Q: The target is the regulatory protein RecX from Prolixibacteraceae: MTELNNEQKQAFAKAAALCSRAEKSPGAIQKKLGQWGLAPEEAEAVMQLLFQQKFLDEERFASSYVRDKFRFNQWGRVKIAFHLKAEGISGPIISGAMDEINEDDYRDSLKRLLADKIRKTKAANHYDLKAKVVRFAQSRGFEPDLIFSIFDQLSTTD

The starting design is an 84-residue minibinder: MSEEEKKEIAKIFQELVKVSESLLSKIGDPEKAKDYRTRLEKIFKLFKFKLENSGDNPEEALKEFLRDFARELERIADRIREQR

Backbone model:
Amino acid sequence: MTELNNEQKQAFAKAAALCSRAEKSPGAIQKKLGQWGLAPEEAEAVMQLLFQQKFLDEERFASSYVRDKFRFNQWGRVKIAFHLKAEGISGPIISGAMDEINEDDYRDSLKRLLADKIRKTKAANHYDLKAKVVRFAQSRGFEPDLIFSIFDQLSTTD
Amino acid sequence: MSEEEKKEIAKIFQELVKVSESLLSKIGDPEKAKDYRTRLEKIFKLFKFKLENSGDNPEEALKEFLRDFARELERIADRIREQR
Repeated sequence: MTELNNEQKQAFAKAAALCSRAEKSPGAIQKKLGQWGLAPEEAEAVMQLLFQQKFLDEERFASSYVRDKFRFNQWGRVKIAFHLKAEGISGPIISGAMDEINEDDYRDSLKRLLADKIRKTKAANHYDLKAKVVRFAQSRGFEPDLIFSIFDQLSTTD
Repeated sequence: MSEEEKKEIAKIFQELVKVSESLLSKIGDPEKAKDYRTRLEKIFKLFKFKLENSGDNPEEALKEFLRDFARELERIADRIREQR
């Protein structure tokens, strides 16, 4: 690794401080380096050092993102994956990060979401109800096959 | 920096490590404990970088480190209290 100049060292310290407060995607940090005036070649060297020193880690970022979005925003895997892809995270890393979600917890979360939406939705008939509730759950990023399966379970037992 | 100052700083680091490990052992969620440990490690790494590359004010770098590290330890302590 080539020695950083003083501008690069200052940018590294600022970026590392941001990474110390929360996990950051590489794209977010690369944008900051450009905003701070680094040329692309200068920024590349800073990025390489941030990775080498483990201030940046795509797997850690993705795992933290999956955990937070499922737990606090109640997003399903489809929506989480879409946004991670937009952050520049590769498919294999996204797939591995989904291990942060326990499958039973995921199914339970979706079941509660559907049950609550069924109770609160005014609909003309059962078909209209299903369409509205399924659309809602899809907008939260849950898989259609799983939505249909759990909706049908709720309809036959309750 | 005098040899006495270096020895006092080393004692402070040893105490910080002991306190941090004690607090982390009380976090019930292992994923949360891992997150906090990672943040503490990053604060240490940034301090080392500033000492090696800043060169002109090790006292300021130390003050920033202690502030950041103490703030993070406070967050861990708050999390422990919330578990009860």

Where do they meet?

A: All structures and outcomes here are computed, so each verdict rests on a prediction and not on a measured affinity. The binder mainly uses its second helix. Its Leu46 rests on the target's Ala13, Ala16, Ala17 and Phe55, and its Phe49 on Lys9 and Phe12. Further along, the binder's Lys42, Asp35 and Asp29 form salt bridges with the target's Glu23, Arg67 and Arg71, respectively.

Q: The first candidate changes the binder's second helix: glutamine in place of Thr38, tyrosine in place of Lys45, phenylalanine in place of Lys50 and lysine in place of Asn53. What happens?

A: It comes out far behind the start in the prediction, with no reliable placement on RecX. Originally, Thr38 touches the target's Arg60, Lys45 hydrogen-bonds to the Gln53 backbone, Lys50 grazes Ala13, and Asn53 hydrogen-bonds to Lys9. A lysine facing the target's Lys9 could be repelled, but no change is tested alone.

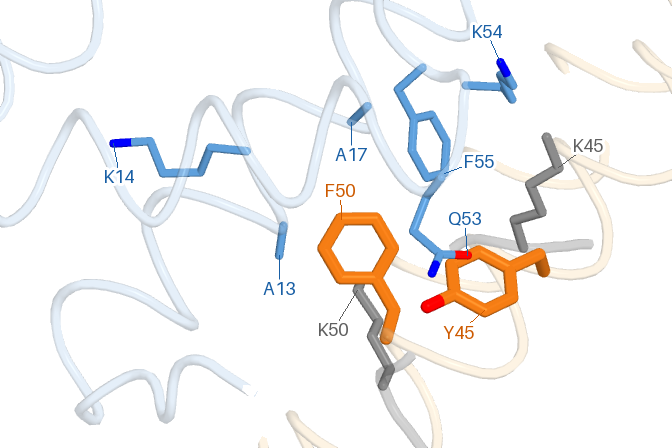
Tyrosine in place of Lys45 and phenylalanine in place of Lys50 near the target's Ala13, Gln53 and Phe55, with old side chains gray, new ones orange and target residues blue. The close-ups each come from a single predicted structure, whose polar contacts are dashed; the description keeps to bonds found in a majority of the models.

Q: What about alanine in place of Val19, histidine in place of Glu31, isoleucine in place of Thr38 and alanine in place of Glu74?

A: The modelled interaction gets stronger, and this becomes the running best. Glu31 sits near the target's like-charged Glu100, whereas His31 lies against Arg67. Ile38 keeps the contact with the target's Arg60 and may suit the nonpolar stem of its side chain. Positions 19 and 74 make no lasting contact. Relieved repulsion and better packing are plausible, though the credit belongs to the set.

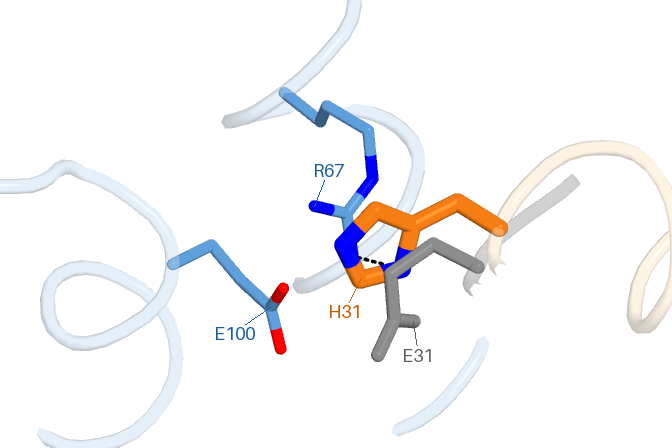
Histidine in place of Glu31, with the target's Arg67 and Glu100.

Q: And asparagine in place of both Leu46 and Phe49?

A: That is predicted to destabilize the complex severely, and no dependable pose emerges. The original pair covers the target's alanine patch and neighboring aromatic rings. Small polar amides are probably poor partners for that water-avoiding surface.

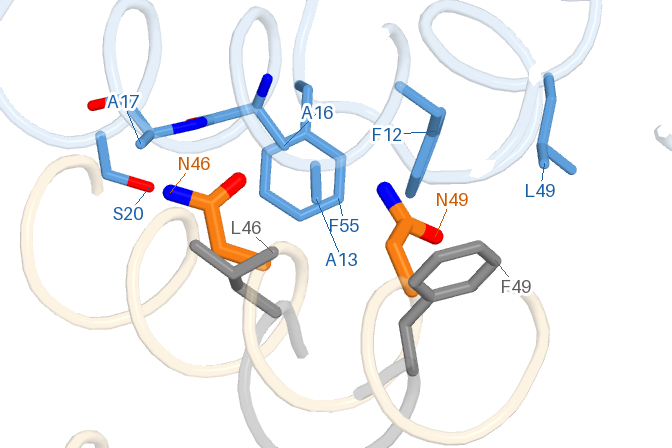
Asparagine in place of Leu46 and Phe49, overlaid on the earlier pose, with the target's Phe12, Ala13, Ala16, Ala17 and Phe55.

Q: How about leucine in place of Ile43 and methionine in place of the binder's Arg71?

A: This candidate falls behind the running best in the prediction. Either side chain at 43 only brushes the target's Ser20, and position 71, in the third helix, has no regular partner on RecX. The contacts don't explain the loss.

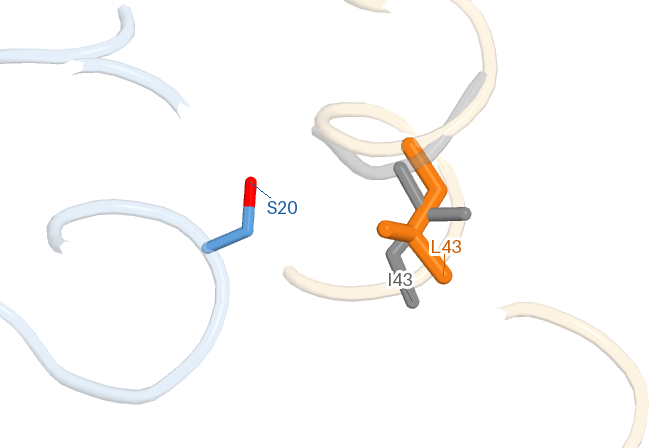
Leucine in place of Ile43, beside the target's Ser20.

Q: Suppose it has glutamate in place of Lys42 and valine in place of Arg75?

A: The modelled interaction gets much weaker. Lys42 pairs with the target's Glu23 and hydrogen-bonds to the Cys19 backbone, despite lying near the positive Arg60. Glu42 still rests on Ser20 and Phe55 and gains a salt bridge with Arg60, but loses both of lysine's polar links. That looks like a poor trade, although Val75 also gives up a faint touch on the target's Arg21.

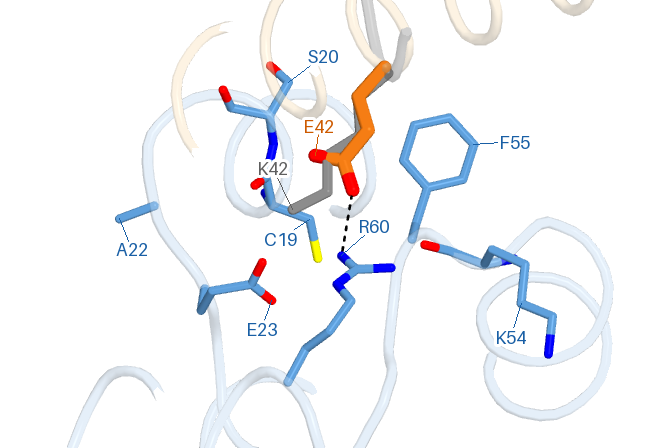
Glutamate in place of Lys42, among the target's Cys19, Ser20, Glu23, Phe55 and Arg60.

Q: What do alanine in place of Leu24 and glutamine in place of Arg75 do?

A: Together they are predicted to be helpful, and both carry forward into the new running best. Position 24, in the first helix, has no persistent target contact either way. Gln75 drops the faint touch on the target's Arg21, while the binder's Lys32 now lies near the target's positive Arg71. Removing an arginine near Arg21 might help, but the contacts offer no clear explanation. The result does point toward position 42 as the previous candidate's problem.

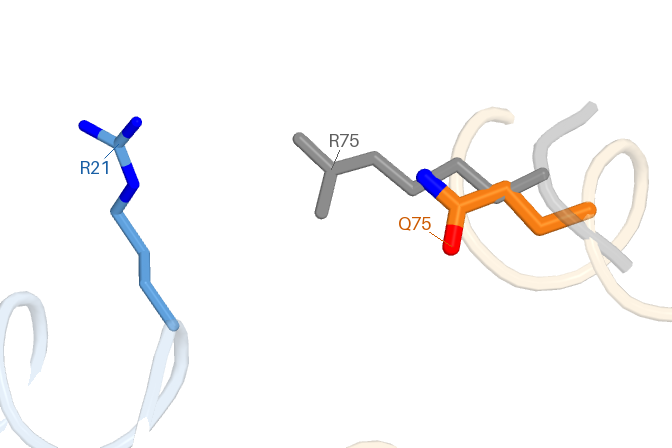
Glutamine in place of Arg75, with the target's Arg21.

Q: Next, asparagine in place of Leu46 with methionine in place of Phe49?

A: The pair is predicted to be very harmful, leaving the binder's position uncertain. Methionine keeps position 49 hydrophobic, but lacks the ring that lies on the target's Lys9 and Phe12. Asparagine again puts a polar group where leucine covers the alanines. Either could contribute.

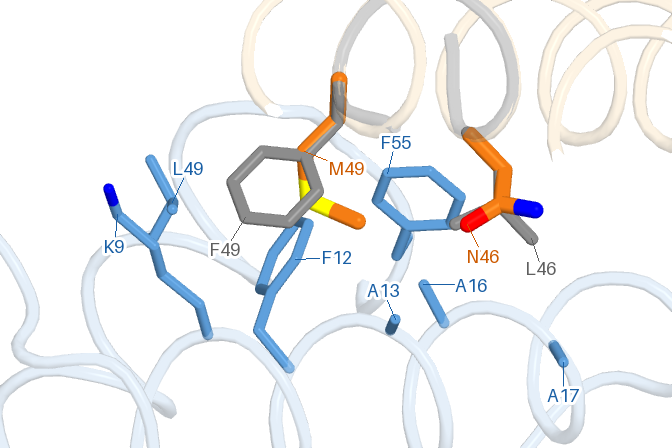
Asparagine in place of Leu46 and methionine in place of Phe49, overlaid on the earlier pose, with the target's Lys9, Phe12, Ala16 and Phe55.

Q: And leucine in place of Glu8 with lysine in place of Glu15?

A: These are predicted to be harmless but bring no gain, so the running best stays. Both lie in the first helix and make no sustained contact with RecX before or after.

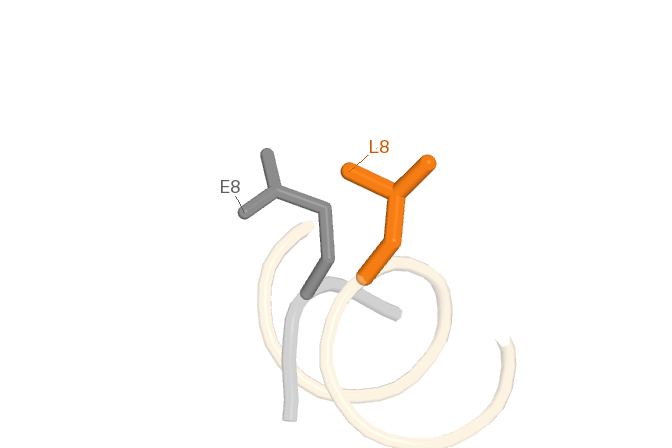
Leucine in place of Glu8, with no target residue close enough to draw.

Q: What of arginine in place of Lys42, valine in place of Ile43, isoleucine in place of Leu46 and glutamate in place of Phe49?

A: The candidate comes out far behind in the prediction and has no trustworthy pose. Three changes are conservative, yet two of them alter the residues serving the target's Glu23 and alanine patch. The fourth puts a charge where a ring meets the target's Phe12. That seems the harshest, but its effect isn't isolated.

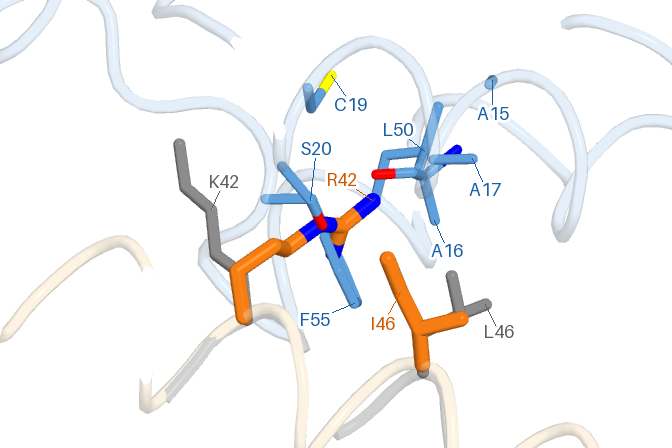
Arginine in place of Lys42 and isoleucine in place of Leu46, overlaid on the earlier pose, with the target's Ala16, Ala17, Cys19, Ser20 and Phe55.

Q: Take tyrosine in place of Asp29, glutamate in place of Ile38, valine in place of Lys42 and asparagine in place of Lys45. How does that fare?

A: The modelled interaction weakens sharply, and the binder shifts. Tyr29, in a loop, loses the salt bridge to the target's Arg71, and Val42 loses the links to Glu23 and Cys19. The binder's His31 and Asp35 also leave the target's Arg67. Asn45 keeps the backbone hydrogen bond to Gln53. Glu38 gains salt bridges with the target's Lys54 and Arg60, though near its negative Asp57, and Lys32 gains one with Glu100. The new pairings apparently cannot replace the old ones.

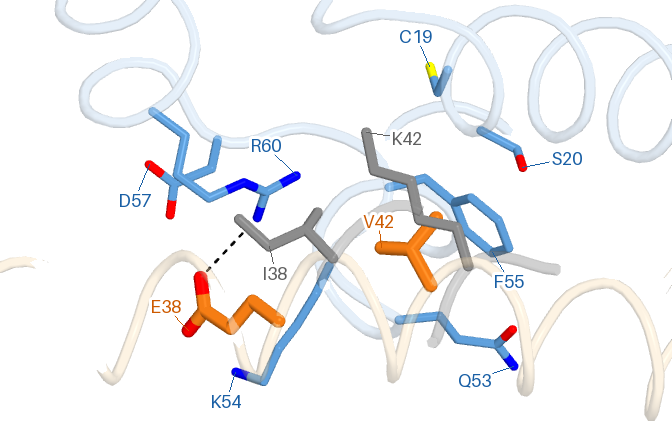
Valine in place of Lys42 and glutamate in place of Ile38, with the target's Ser20, Lys54, Phe55, Asp57 and Arg60.

Q: What about lysine in place of Arg39 and leucine in place of Phe49?

A: They are predicted to destabilize the complex greatly. Arg39 rests on the target's Ser20, which Lys39 only skims. Leu49 reaches the target's Phe12 and Phe55 but no longer Lys9. The binder's Asn53 also loses its hydrogen bond to Lys9, and Leu46 loses Ala13, although His31 gains a hydrogen bond to Glu100. The aromatic ring may help seat this end of the helix, but the change at 39 could share the blame.

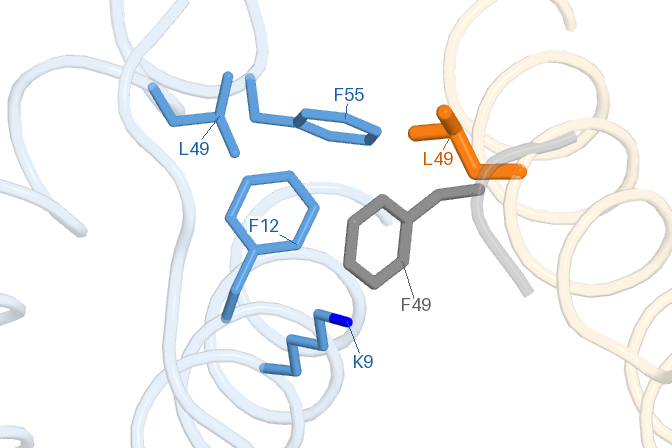
Leucine in place of Phe49, with the target's Lys9, Phe12, Leu49 and Phe55.

Q: And valine in place of Phe13 with lysine in place of Gly28?

A: The prediction is about level with the running best, which is kept. Neither the first-helix position 13 nor the loop position 28 engages RecX consistently, with old or new residues.

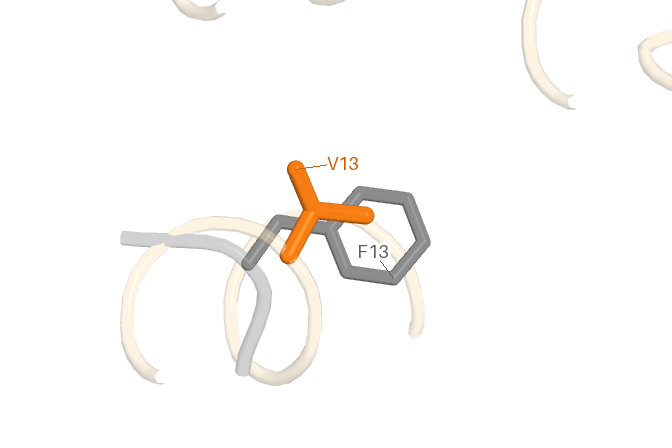
Valine in place of Phe13, with no target residue within drawing range.

Q: Now tyrosine in place of Asp29, valine in place of Ile38, leucine in place of Ile43 and arginine in place of Leu46?

A: This set is predicted to be highly harmful, and its placement is unresolved. Arginine brings a long, charged side chain to the spot where leucine covers the target's alanines, and tyrosine cannot reproduce the salt bridge to the target's Arg71. Both are suspects, but Leu43 also appears in an earlier setback.

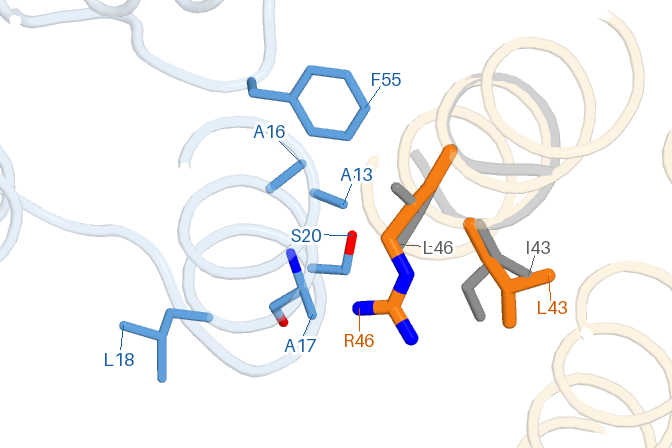
Arginine in place of Leu46 and leucine in place of Ile43, overlaid on the earlier pose, with the target's Ala13, Ala16, Ala17, Ser20 and Phe55.

Q: How do lysine in place of Glu60 and isoleucine in place of Leu62 fare?

A: The modelled interaction is essentially unchanged, so neither is kept. These third-helix positions stay out of regular contact with RecX. The binder's Lys32 is no longer close to the target's Arg71, with no evident benefit.

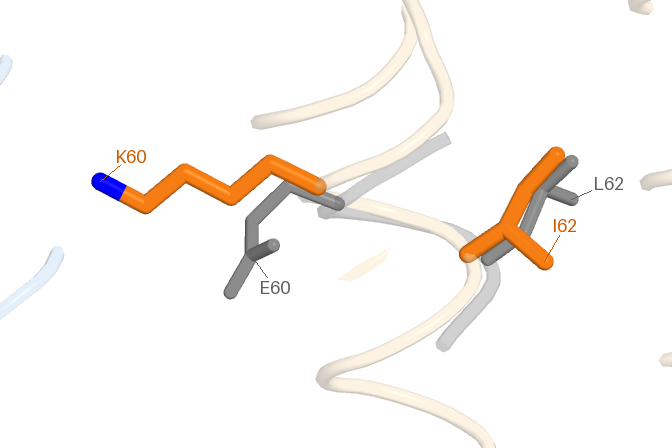
Lysine in place of Glu60 and isoleucine in place of Leu62, with no target residue near enough to show.

Q: What about valine in place of Ile9 and serine in place of Lys32?

A: The candidate is neither ahead nor behind in the prediction, and the running best stands. Position 9 has no stable contact either way. Ser32 removes the positive charge near the target's Arg71, so that apparent repulsion probably costs little.

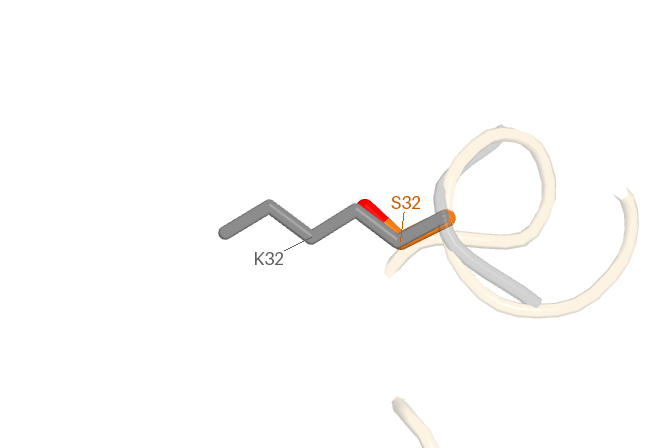
Serine in place of Lys32, with no target residue close enough to appear.

Q: And methionine in place of Ile38, leucine in place of Arg39, phenylalanine in place of Leu46 and methionine in place of Phe49?

A: The modelled interaction gets far weaker, with no convincing pose. The old residues touch the target's Arg60, Ser20, alanine patch and Phe12, respectively. Every replacement is hydrophobic, so shape may matter as well as oiliness, though no single change can be blamed.

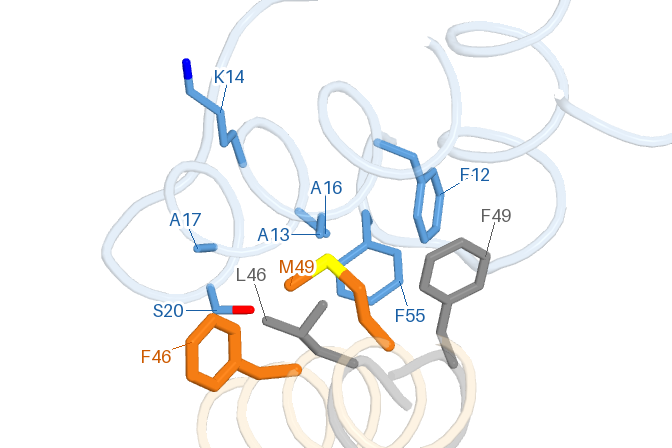
Phenylalanine in place of Leu46 and methionine in place of Phe49, overlaid on the earlier pose, with the target's Phe12, Ala13, Ala16, Ala17 and Phe55.

Q: Which design is best overall?

A: The one carrying Ala19, Ala24, His31, Ile38, Ala74 and Gln75 comes out far ahead of the start in the prediction, with a confidently modelled interface. Its sequence is: MSEEEKKEIAKIFQELVKASESLASKIGDPHKAKDYRIRLEKIFKLFKFKLENSGDNPEEALKEFLRDFARELAQIADRIREQR

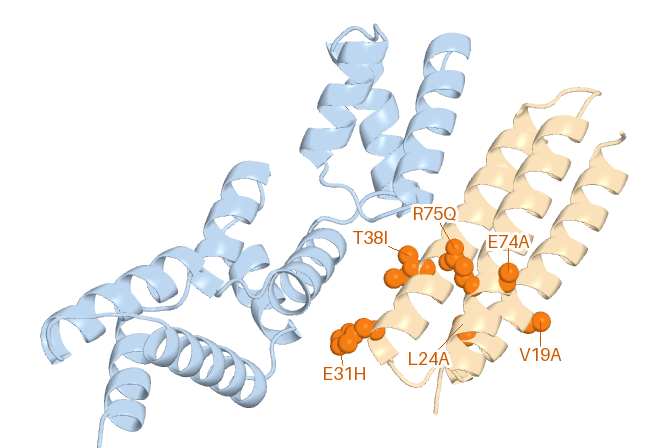
The whole final complex, with the target pale blue, the binder pale orange and side chains that differ from the start as orange spheres.

Q: So what does RecX want from a binder?

A: The predictions favor leucine at binder position 46 over the target's alanines, phenylalanine at 49 against Lys9 and Phe12, and lysine at 42 reaching Glu23 and the Cys19 backbone. Every candidate altering one of these falls far behind, though always with other changes present.

Around that core, the favored design places Asp29 and Asp35 against the target's Arg71 and Arg67, with His31 also on Arg67, Ile38 on Arg60 and Arg39 on Ser20. Its Lys45 and Asn53 supply hydrogen bonds to the target's Gln53 backbone and Lys9.

The predictions argue against polar or charged residues on the hydrophobic patch, against assuming that similar side chains are interchangeable there, and against trading Lys42's links for a salt bridge with the target's Arg60.